Our target was a bacterial helix-turn-helix protein, or possibly one domain of it: MRASATQEETFAKRISQALARARLDADMTQGQVSEALGVNTETISRFERGHTAPPLFRLFELAEVYSVPPETLIAGGEGRSLDPARDVTALNVSR

Our starting point was this 82-residue minibinder: PSPAEKRAIRKRIRELKEERSETINILKKHVRKFAKAMAESDDDDDDLREARAYLRRMRRLVKRVAAFYNRRIARLEARLAQ

Co-folded model of the target and the binder:
């Protein structure tokens, strides 16, 4: 099945939620992340707003910064909620 | 699980299968675009080696994403069979 514009938007939204979750789990501010990557903080903010998915090379970099497998950033906002002891992570909450 | 729980589990399985298909198609589109750009570039050997390594990372990512969805679906199917 070919991706439509709506599918691209849904994809970007899921990634944005996973990114925000991963950043908070890593106890980092958007400013700290932007410094680690050498980009403006507005770039991190834009990724977390969910209008356009980051380029894949950015996802690889963010996965390293947050110390998570990169597939967890792509497979939806609930990838980090697989903690067996506590499955109470993310509501869809803006930061 | 109750009949209501089984209905919710079946719905979630369908949603994950749809999401898997959509996500994989999008990722493969990114892989194809990169592979095409690499094939059309006139890079030297060092840049080409880096590009090939990155292409392998992208392809591995597609496999890892698929496996991640498959594990989640399998867990739900196991709950449904209880």
């Amino acid at each position: 099945m070919r991706a439509s514009a709506t599918q691209e938007e849904t994809f970007a939204k899921r990634i944005s939620q996973a990114l925000a979750r991963a950043r908070l789990d890593a106890d980092m501010t958007q400013g700290q992340v932007s410094e680690a990557l050498g980009v403006n903080t507005e770039t991190i903010s834009r990724f977390e707003r969910g209008h356009t998915a980051p380029p894949l090379f950015r996802l690889f970099e963010l996965a390293e910064v947050y110390s998570v497998p990169p597939e967890t950033l792509i497979a939806g906002g609930e990838g980090r909620s697989l903690d067996p002891a506590r499955d109470v992570t993310a509501l869809n909450v803006s930061r | 699980p109750s009949p209501a729980e089984k209905r919710a589990i079946r719905k979630r399985i369908r949603e994950l299968k749809e999401e898997r298909s959509e996500t994989i198609n999008i990722l493969k589109k990114h892989v194809r675009k990169f592979a095409k750009a690499m094939a059309e570039s006139d890079d030297d050997d060092d840049d080409l080696r880096e590009a090939r390594a990155y292409l392998r990372r992208m392809r591995r990512l597609v496999k890892r994403v698929a496996a991640f969805y498959n594990r989640r679906i399998a867990r739900l199917e196991a709950r449904l069979a209880q």

The site was mostly helical. The target offered a hydrophobic surface made of Phe11, Leu56, Phe57, Phe60, Pro70, Ile74 and Ala75, along with charges at Glu8, Arg14 and Glu71. The binder laid two helices across it, the first near target Phe11 and Arg14, the second running from target Phe60 to Ala75.

Every structure and binding effect here was inferred by computation, not observed. Each mutant was built on and compared with the template, meaning the best design so far. Swaps always refer to the binder, as does any residue not identified as the target's.

## Mutant 1

Glu22Ser+His30Glu likely favored complex formation, according to the prediction. On the first helix, Ser22 kept glutamate's contact with target Gln7, while Glu30 only grazed target Leu56, where histidine had rested. These contacts offered no clear reason for the gain, and neither swap could be credited alone. The pair became the template.

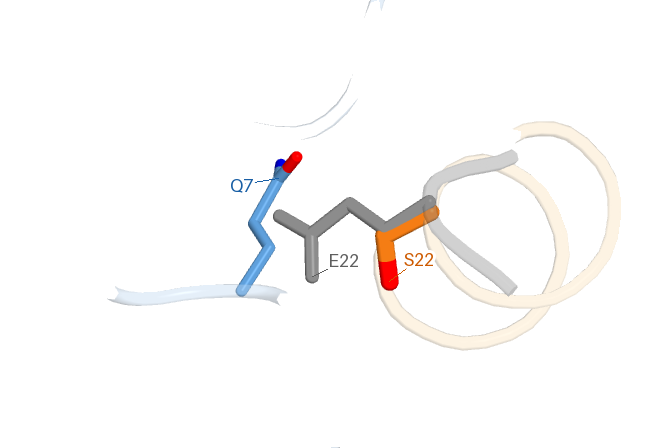
Glu22Ser beside target Gln7, with the old side chain in gray, the new one in orange and the target's residues in blue. The close-ups each come from a single predicted structure, whose polar contacts are dashed; the discussion ignores those that don't recur across predictions.

## Mutant 2

Taken as a pair, Leu27Phe+Leu76Lys appeared to strongly disfavor modelled binding. Leu27 had nestled against target Leu56 and Ile74. The larger ring also reached target Phe11, but the binder shifted, perhaps to make room, and lost polar links to target Glu8 and Ala75. On the second helix, Lys76 gave up leucine's contact with target Leu82. The template stood.

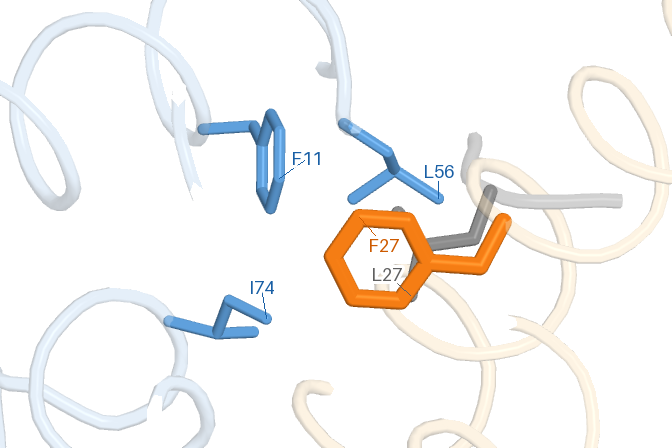
Leu27Phe among target Phe11, Leu56 and Ile74.

## Mutant 3

As far as predicted binding went, Arg57Ile+Arg72Phe was highly detrimental. Ile57 still lay against target Phe60, but could not keep arginine's salt bridge to target Glu64. Phe72 traded a hydrogen bond to the backbone of target Ala75 for contact with target Pro84. Removing two positive charges near acidic target residues may have been the cost, and neither swap was kept.

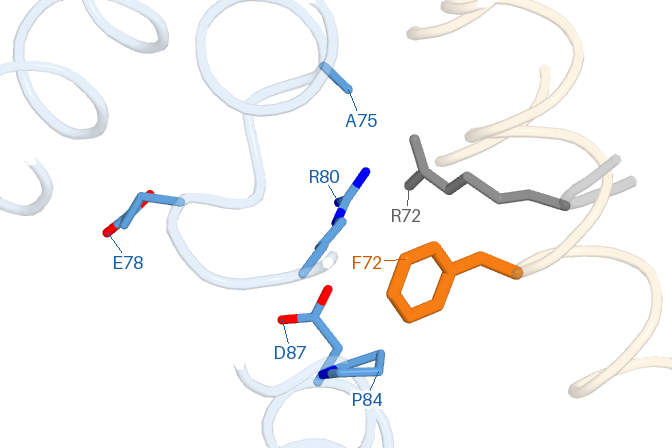
Arg72Phe with target Ala75, Glu78 and Pro84.

## Mutant 4

Arg12Lys+Asn25His was expected to leave complex formation essentially unaffected. Lys12 lost arginine's salt bridge to target Glu78, and His25 merely brushed target Gln7, whereas asparagine had bonded to the backbone of target Met1. Arg72 also let go of target Ala75, so these polar links seemed dispensable. The template did not change.

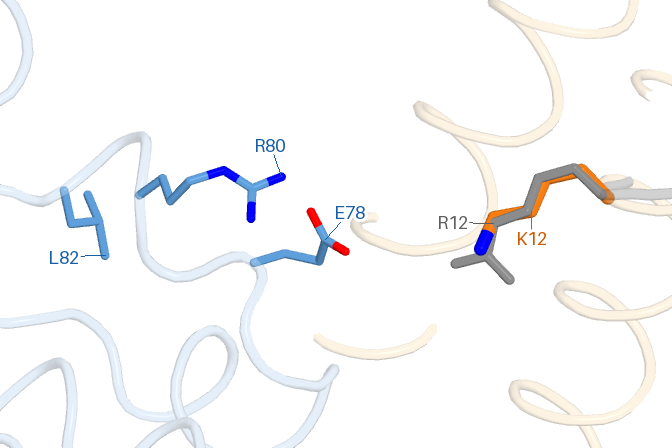
Arg12Lys near target Glu78, Arg80 and Leu82.

## Mutant 5

Taken together, Arg64Gln+Arg72Lys appeared binding-neutral in the model. Gln64 leaned on target Glu71 as arginine had, and Lys72 preserved both the positive charge and the hydrogen bond to the backbone of target Ala75. Similar contacts plausibly explained the similar result, and the pair was set aside.

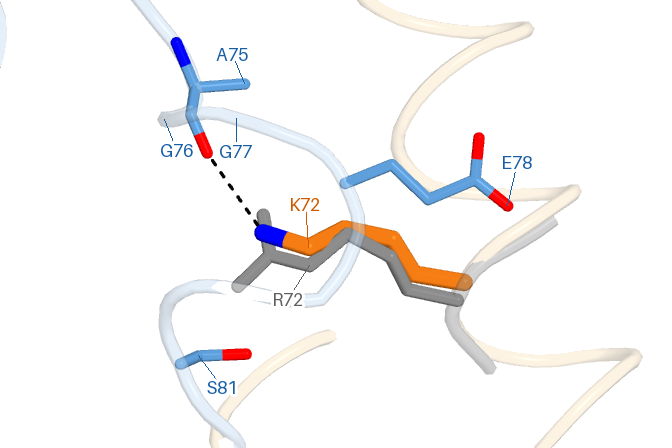
Arg72Lys beside target Ala75, Gly76 and Glu78.

## Mutant 6

For computed binding to the target, Arg7Lys+Leu27Ala was severely detrimental. The binder could no longer be placed reliably, and the mutant was dropped. Arg7 had made no lasting contact, so suspicion fell on position 27, where alanine's methyl group would hardly cover target Leu56 and Ile74. Alongside the phenylalanine mutant, this suggested a space suited to leucine, although neither swap was tested alone.

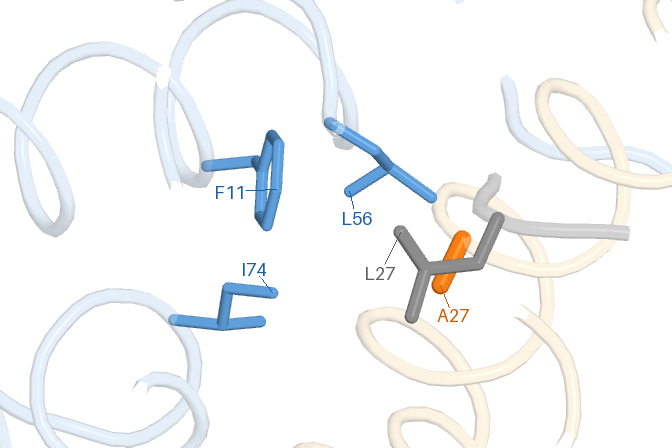
Leu27Ala with target Phe11, Leu56 and Ile74.

## Mutant 7

Arg12Tyr+Lys29Asn likely made little difference to predicted complex formation. Tyr12 exchanged the salt bridge to target Glu78 for contact with target Asp83, while Asn29 lost lysine's bridge to target Glu8. The binder shifted at no evident cost. Exposed salt bridges often contribute little because water competes for both partners, which may have applied here. The template stayed.

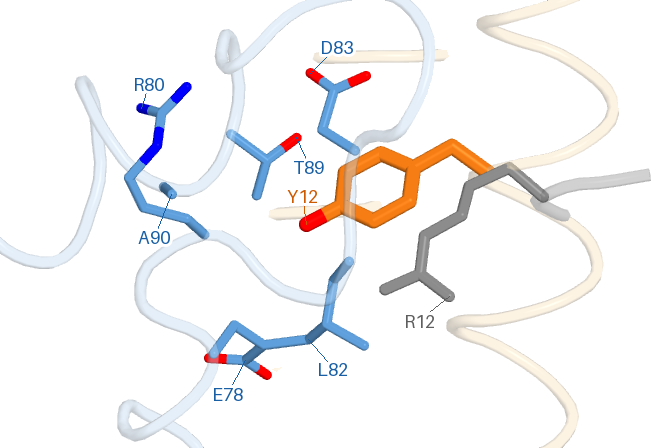
Arg12Tyr near target Glu78, Leu82 and Asp83.

## Mutant 8

As a pair, Lys33Asp+Phe68Val appeared to favor modelled binding. On the second helix, Phe68 had touched target Thr72 and Ala75, whereas the compact valine sat against target Glu71 and Ala75. Arg72 gained a hydrogen bond to the backbone of target Gly76, and Lys29 lost its bridge to target Glu8.

The smaller side chain may have let the helix settle. Position 33 made no steady contact before or after, but its charge reversal could also have mattered. Both swaps entered the template.

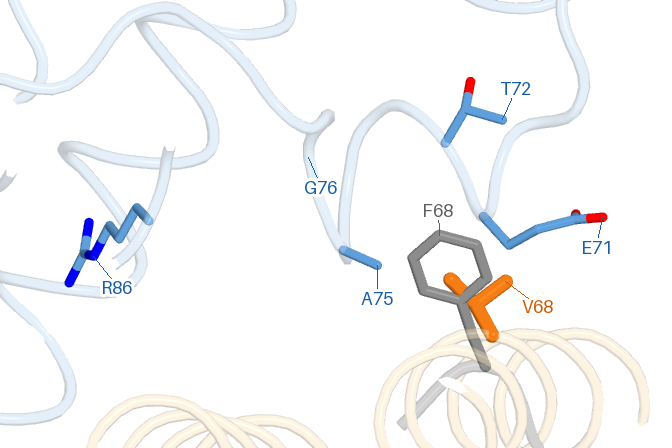
Phe68Val beside target Glu71, Thr72, Ala75 and Gly76.

## Mutant 9

In terms of expected binding, Arg75Val+Arg79Lys was neutral. Both positions lay toward the end of the second helix, and neither the old nor the new side chains engaged the target consistently. There was presumably little to gain or lose, and the swaps were not carried forward.

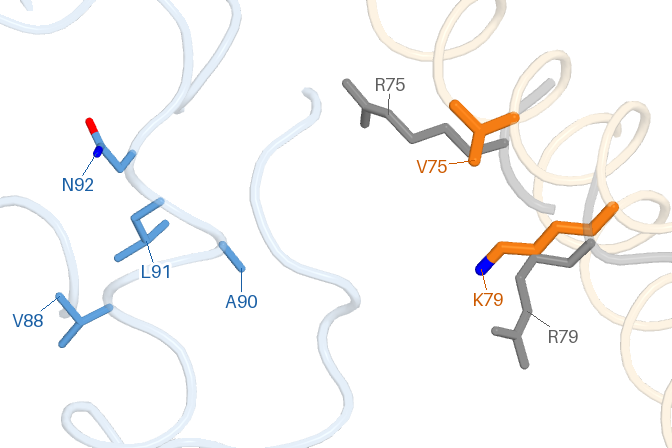
Arg75Val+Arg79Lys with target Val88, Ala90, Leu91 and Asn92.

## Mutant 10

Leu61Lys+Tyr69Phe was predicted to disfavor complex formation heavily. No trustworthy arrangement of the two proteins emerged, and the template stood. Leu61 had sat amid target Leu56, Phe60, Pro70, Glu71 and Ile74, while Tyr69 had touched target Ala75. Burying a charge in that largely greasy patch seemed a likelier cause than removing tyrosine's hydroxyl.

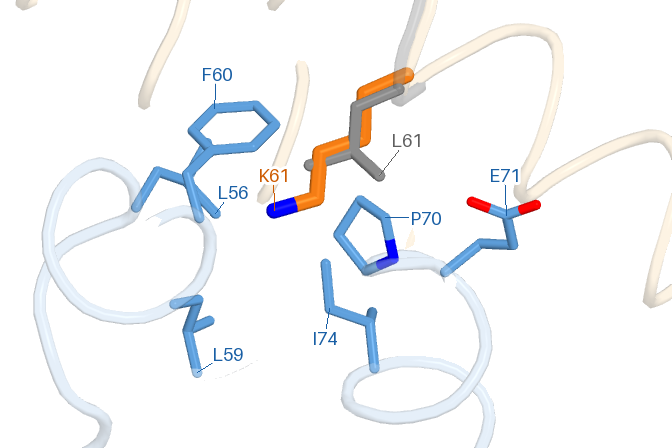
Leu61Lys, overlaid on the template's pose, among target Leu56, Phe60, Pro70, Glu71 and Ile74.

## Mutant 11

Considered together, Arg32Ile+Tyr54Met appeared neutral for computed binding. Ile32 lost only a glancing contact with target Met1. Met54 gave up tyrosine's packing and backbone hydrogen bond at target Phe57 but stayed on target Phe60, where Met58 joined it. That added hydrophobic contact may have compensated. The template was retained.

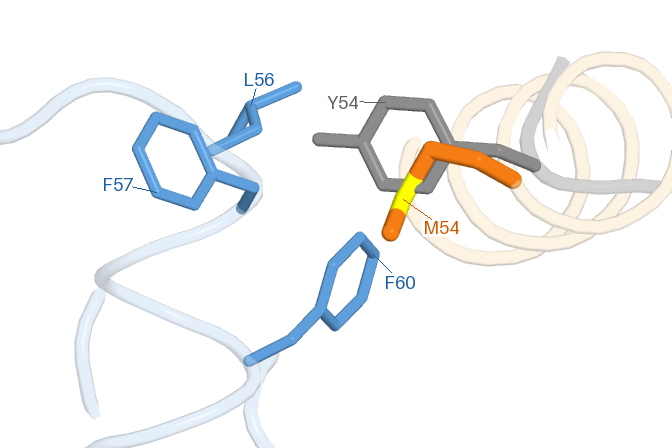
Tyr54Met beside target Leu56, Phe57 and Phe60.

## Mutant 12

As far as modelled binding went, Glu19Gln+Ile26Met was very detrimental. Gln19 still rested against target Arg14 but lacked the charge for a salt bridge. Branched Ile26 had fitted against target Ala3, Glu8 and Phe11, and flexible methionine kept only the last. Ser22 also left target Gln7. Either swap could have loosened the first helix, and both were discarded.

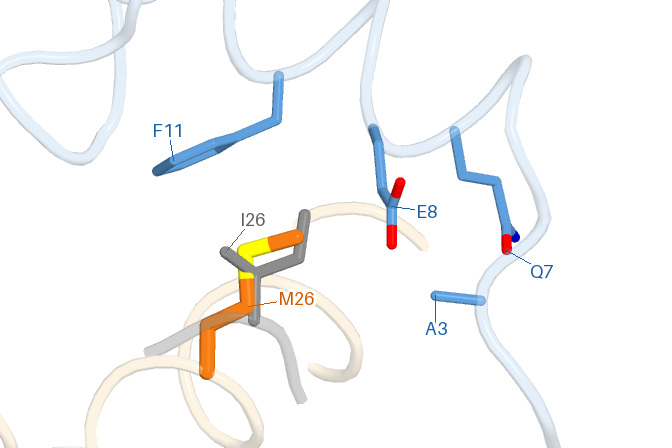
Ile26Met with target Ala3, Gln7, Glu8 and Phe11.

## Mutant 13

Glu30Gln+Arg57Lys likely left computed complex formation about where it was. In this template, Glu30 both touched target Leu56 and bonded to its backbone. Glutamine kept only the packing, suggesting that the bond was optional. Lys57 stayed positive and still lay against target Phe60. Neither swap was adopted.

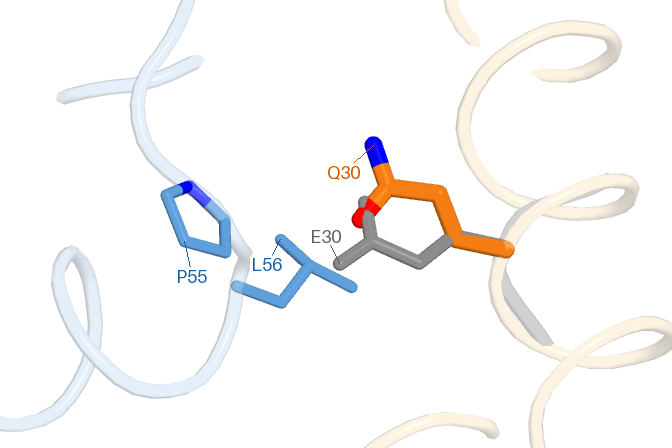
Glu30Gln beside target Pro55 and Leu56.

## Mutant 14

In combination, Glu19Gln+Glu30Asp appeared to disfavor predicted binding. The salt bridge to target Arg14 vanished again, and the shorter Asp30 scarcely reached target Leu56, losing the backbone bond. Ile26 picked up target Gln7, evidently without making up the difference. The repeated setback pointed toward the charge on Glu19, and the template held.

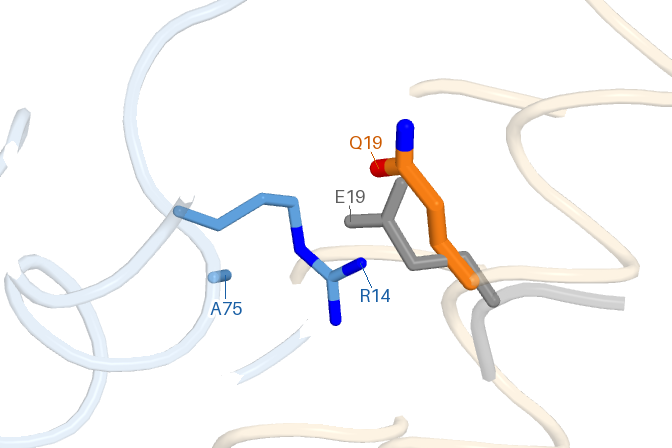
Glu19Gln with target Arg14 and Ala75.

## Mutant 15

For expected binding to the target, Arg12Phe+Glu19Ala was sharply detrimental. The mutant had no dependable bound position and was rejected. Arg12 had no stable partner in this template, and lysine and tyrosine had been tolerated there earlier. The likelier culprit was Ala19, which offered neither the charge nor the reach to engage target Arg14.

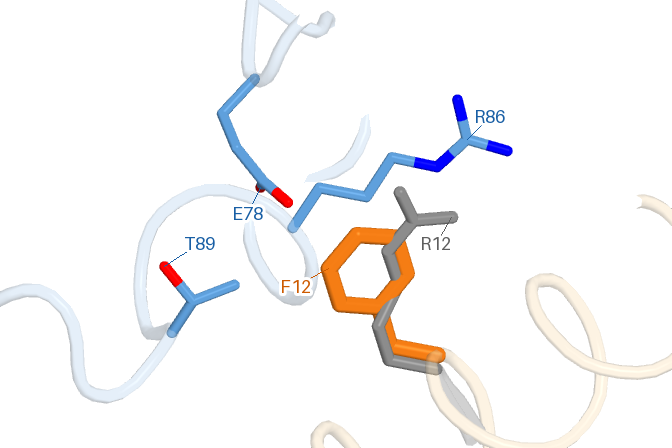
Arg12Phe, overlaid on the template's pose, near target Glu78, Arg86 and Thr89.

## Mutant 16

Glu30Ile+Val68Arg was predicted to leave complex formation largely unaffected. Ile30 stayed against target Leu56 without the hydrogen bond, and Leu27 gained contact with target Phe11. Arg68 kept valine's contacts, added target Thr72 and bonded to the backbone of target Gly76, just as Arg72 lost that bond. Gains and losses seemed to cancel, and the template remained.

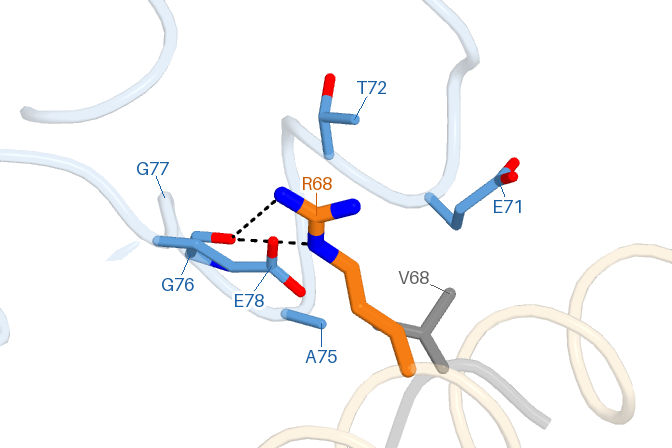
Val68Arg beside target Glu71, Thr72, Ala75 and Gly76.

## What the target wanted

The best design was mutant 8, carrying Glu22Ser+His30Glu+Lys33Asp+Phe68Val, and it was predicted to bind far better than the start, with a confidently modelled interface.

Its sequence was: PSPAEKRAIRKRIRELKEERSSTINILKKEVRDFAKAMAESDDDDDDLREARAYLRRMRRLVKRVAAVYNRRIARLEARLAQ

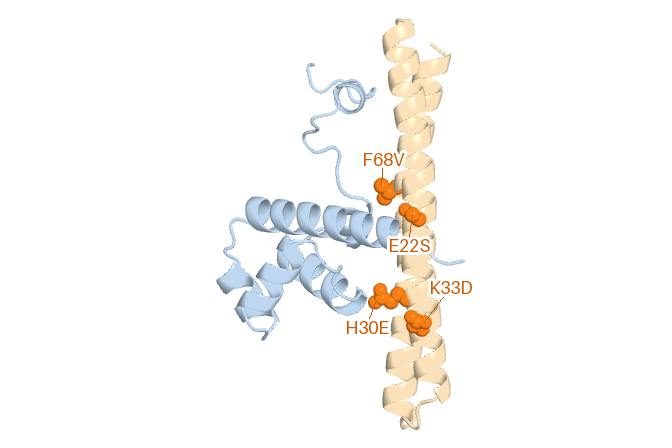
The final complex, with the target in pale blue, the binder in pale orange and the side chains that differ from the start as orange spheres.

Because swaps came in pairs, the lessons for single positions remained inferences. The predictions favored an aliphatic core, with Ile26 on target Phe11, Leu27 on target Leu56 and Ile74, and Leu61 in the patch around target Phe60 and Ile74. Beside that core, they favored a negatively charged Glu19 facing target Arg14. Thr23 and Val65 also lined the interface but were never varied.

The edges were more forgiving. Long, positive side chains suited positions 57 and 72, and tyrosine or methionine served at 54. Position 30 accepted glutamate, glutamine or isoleucine, all able to reach target Leu56, while 68 accepted valine or arginine. Serine at 22 and aspartate at 33 belonged to the favored pairs, though their roles were unclear.

The predictions argued against neutralizing Glu19, trading Ile26 for methionine, making Leu27 much larger or smaller, putting a charge at 61, or turning both 57 and 72 hydrophobic.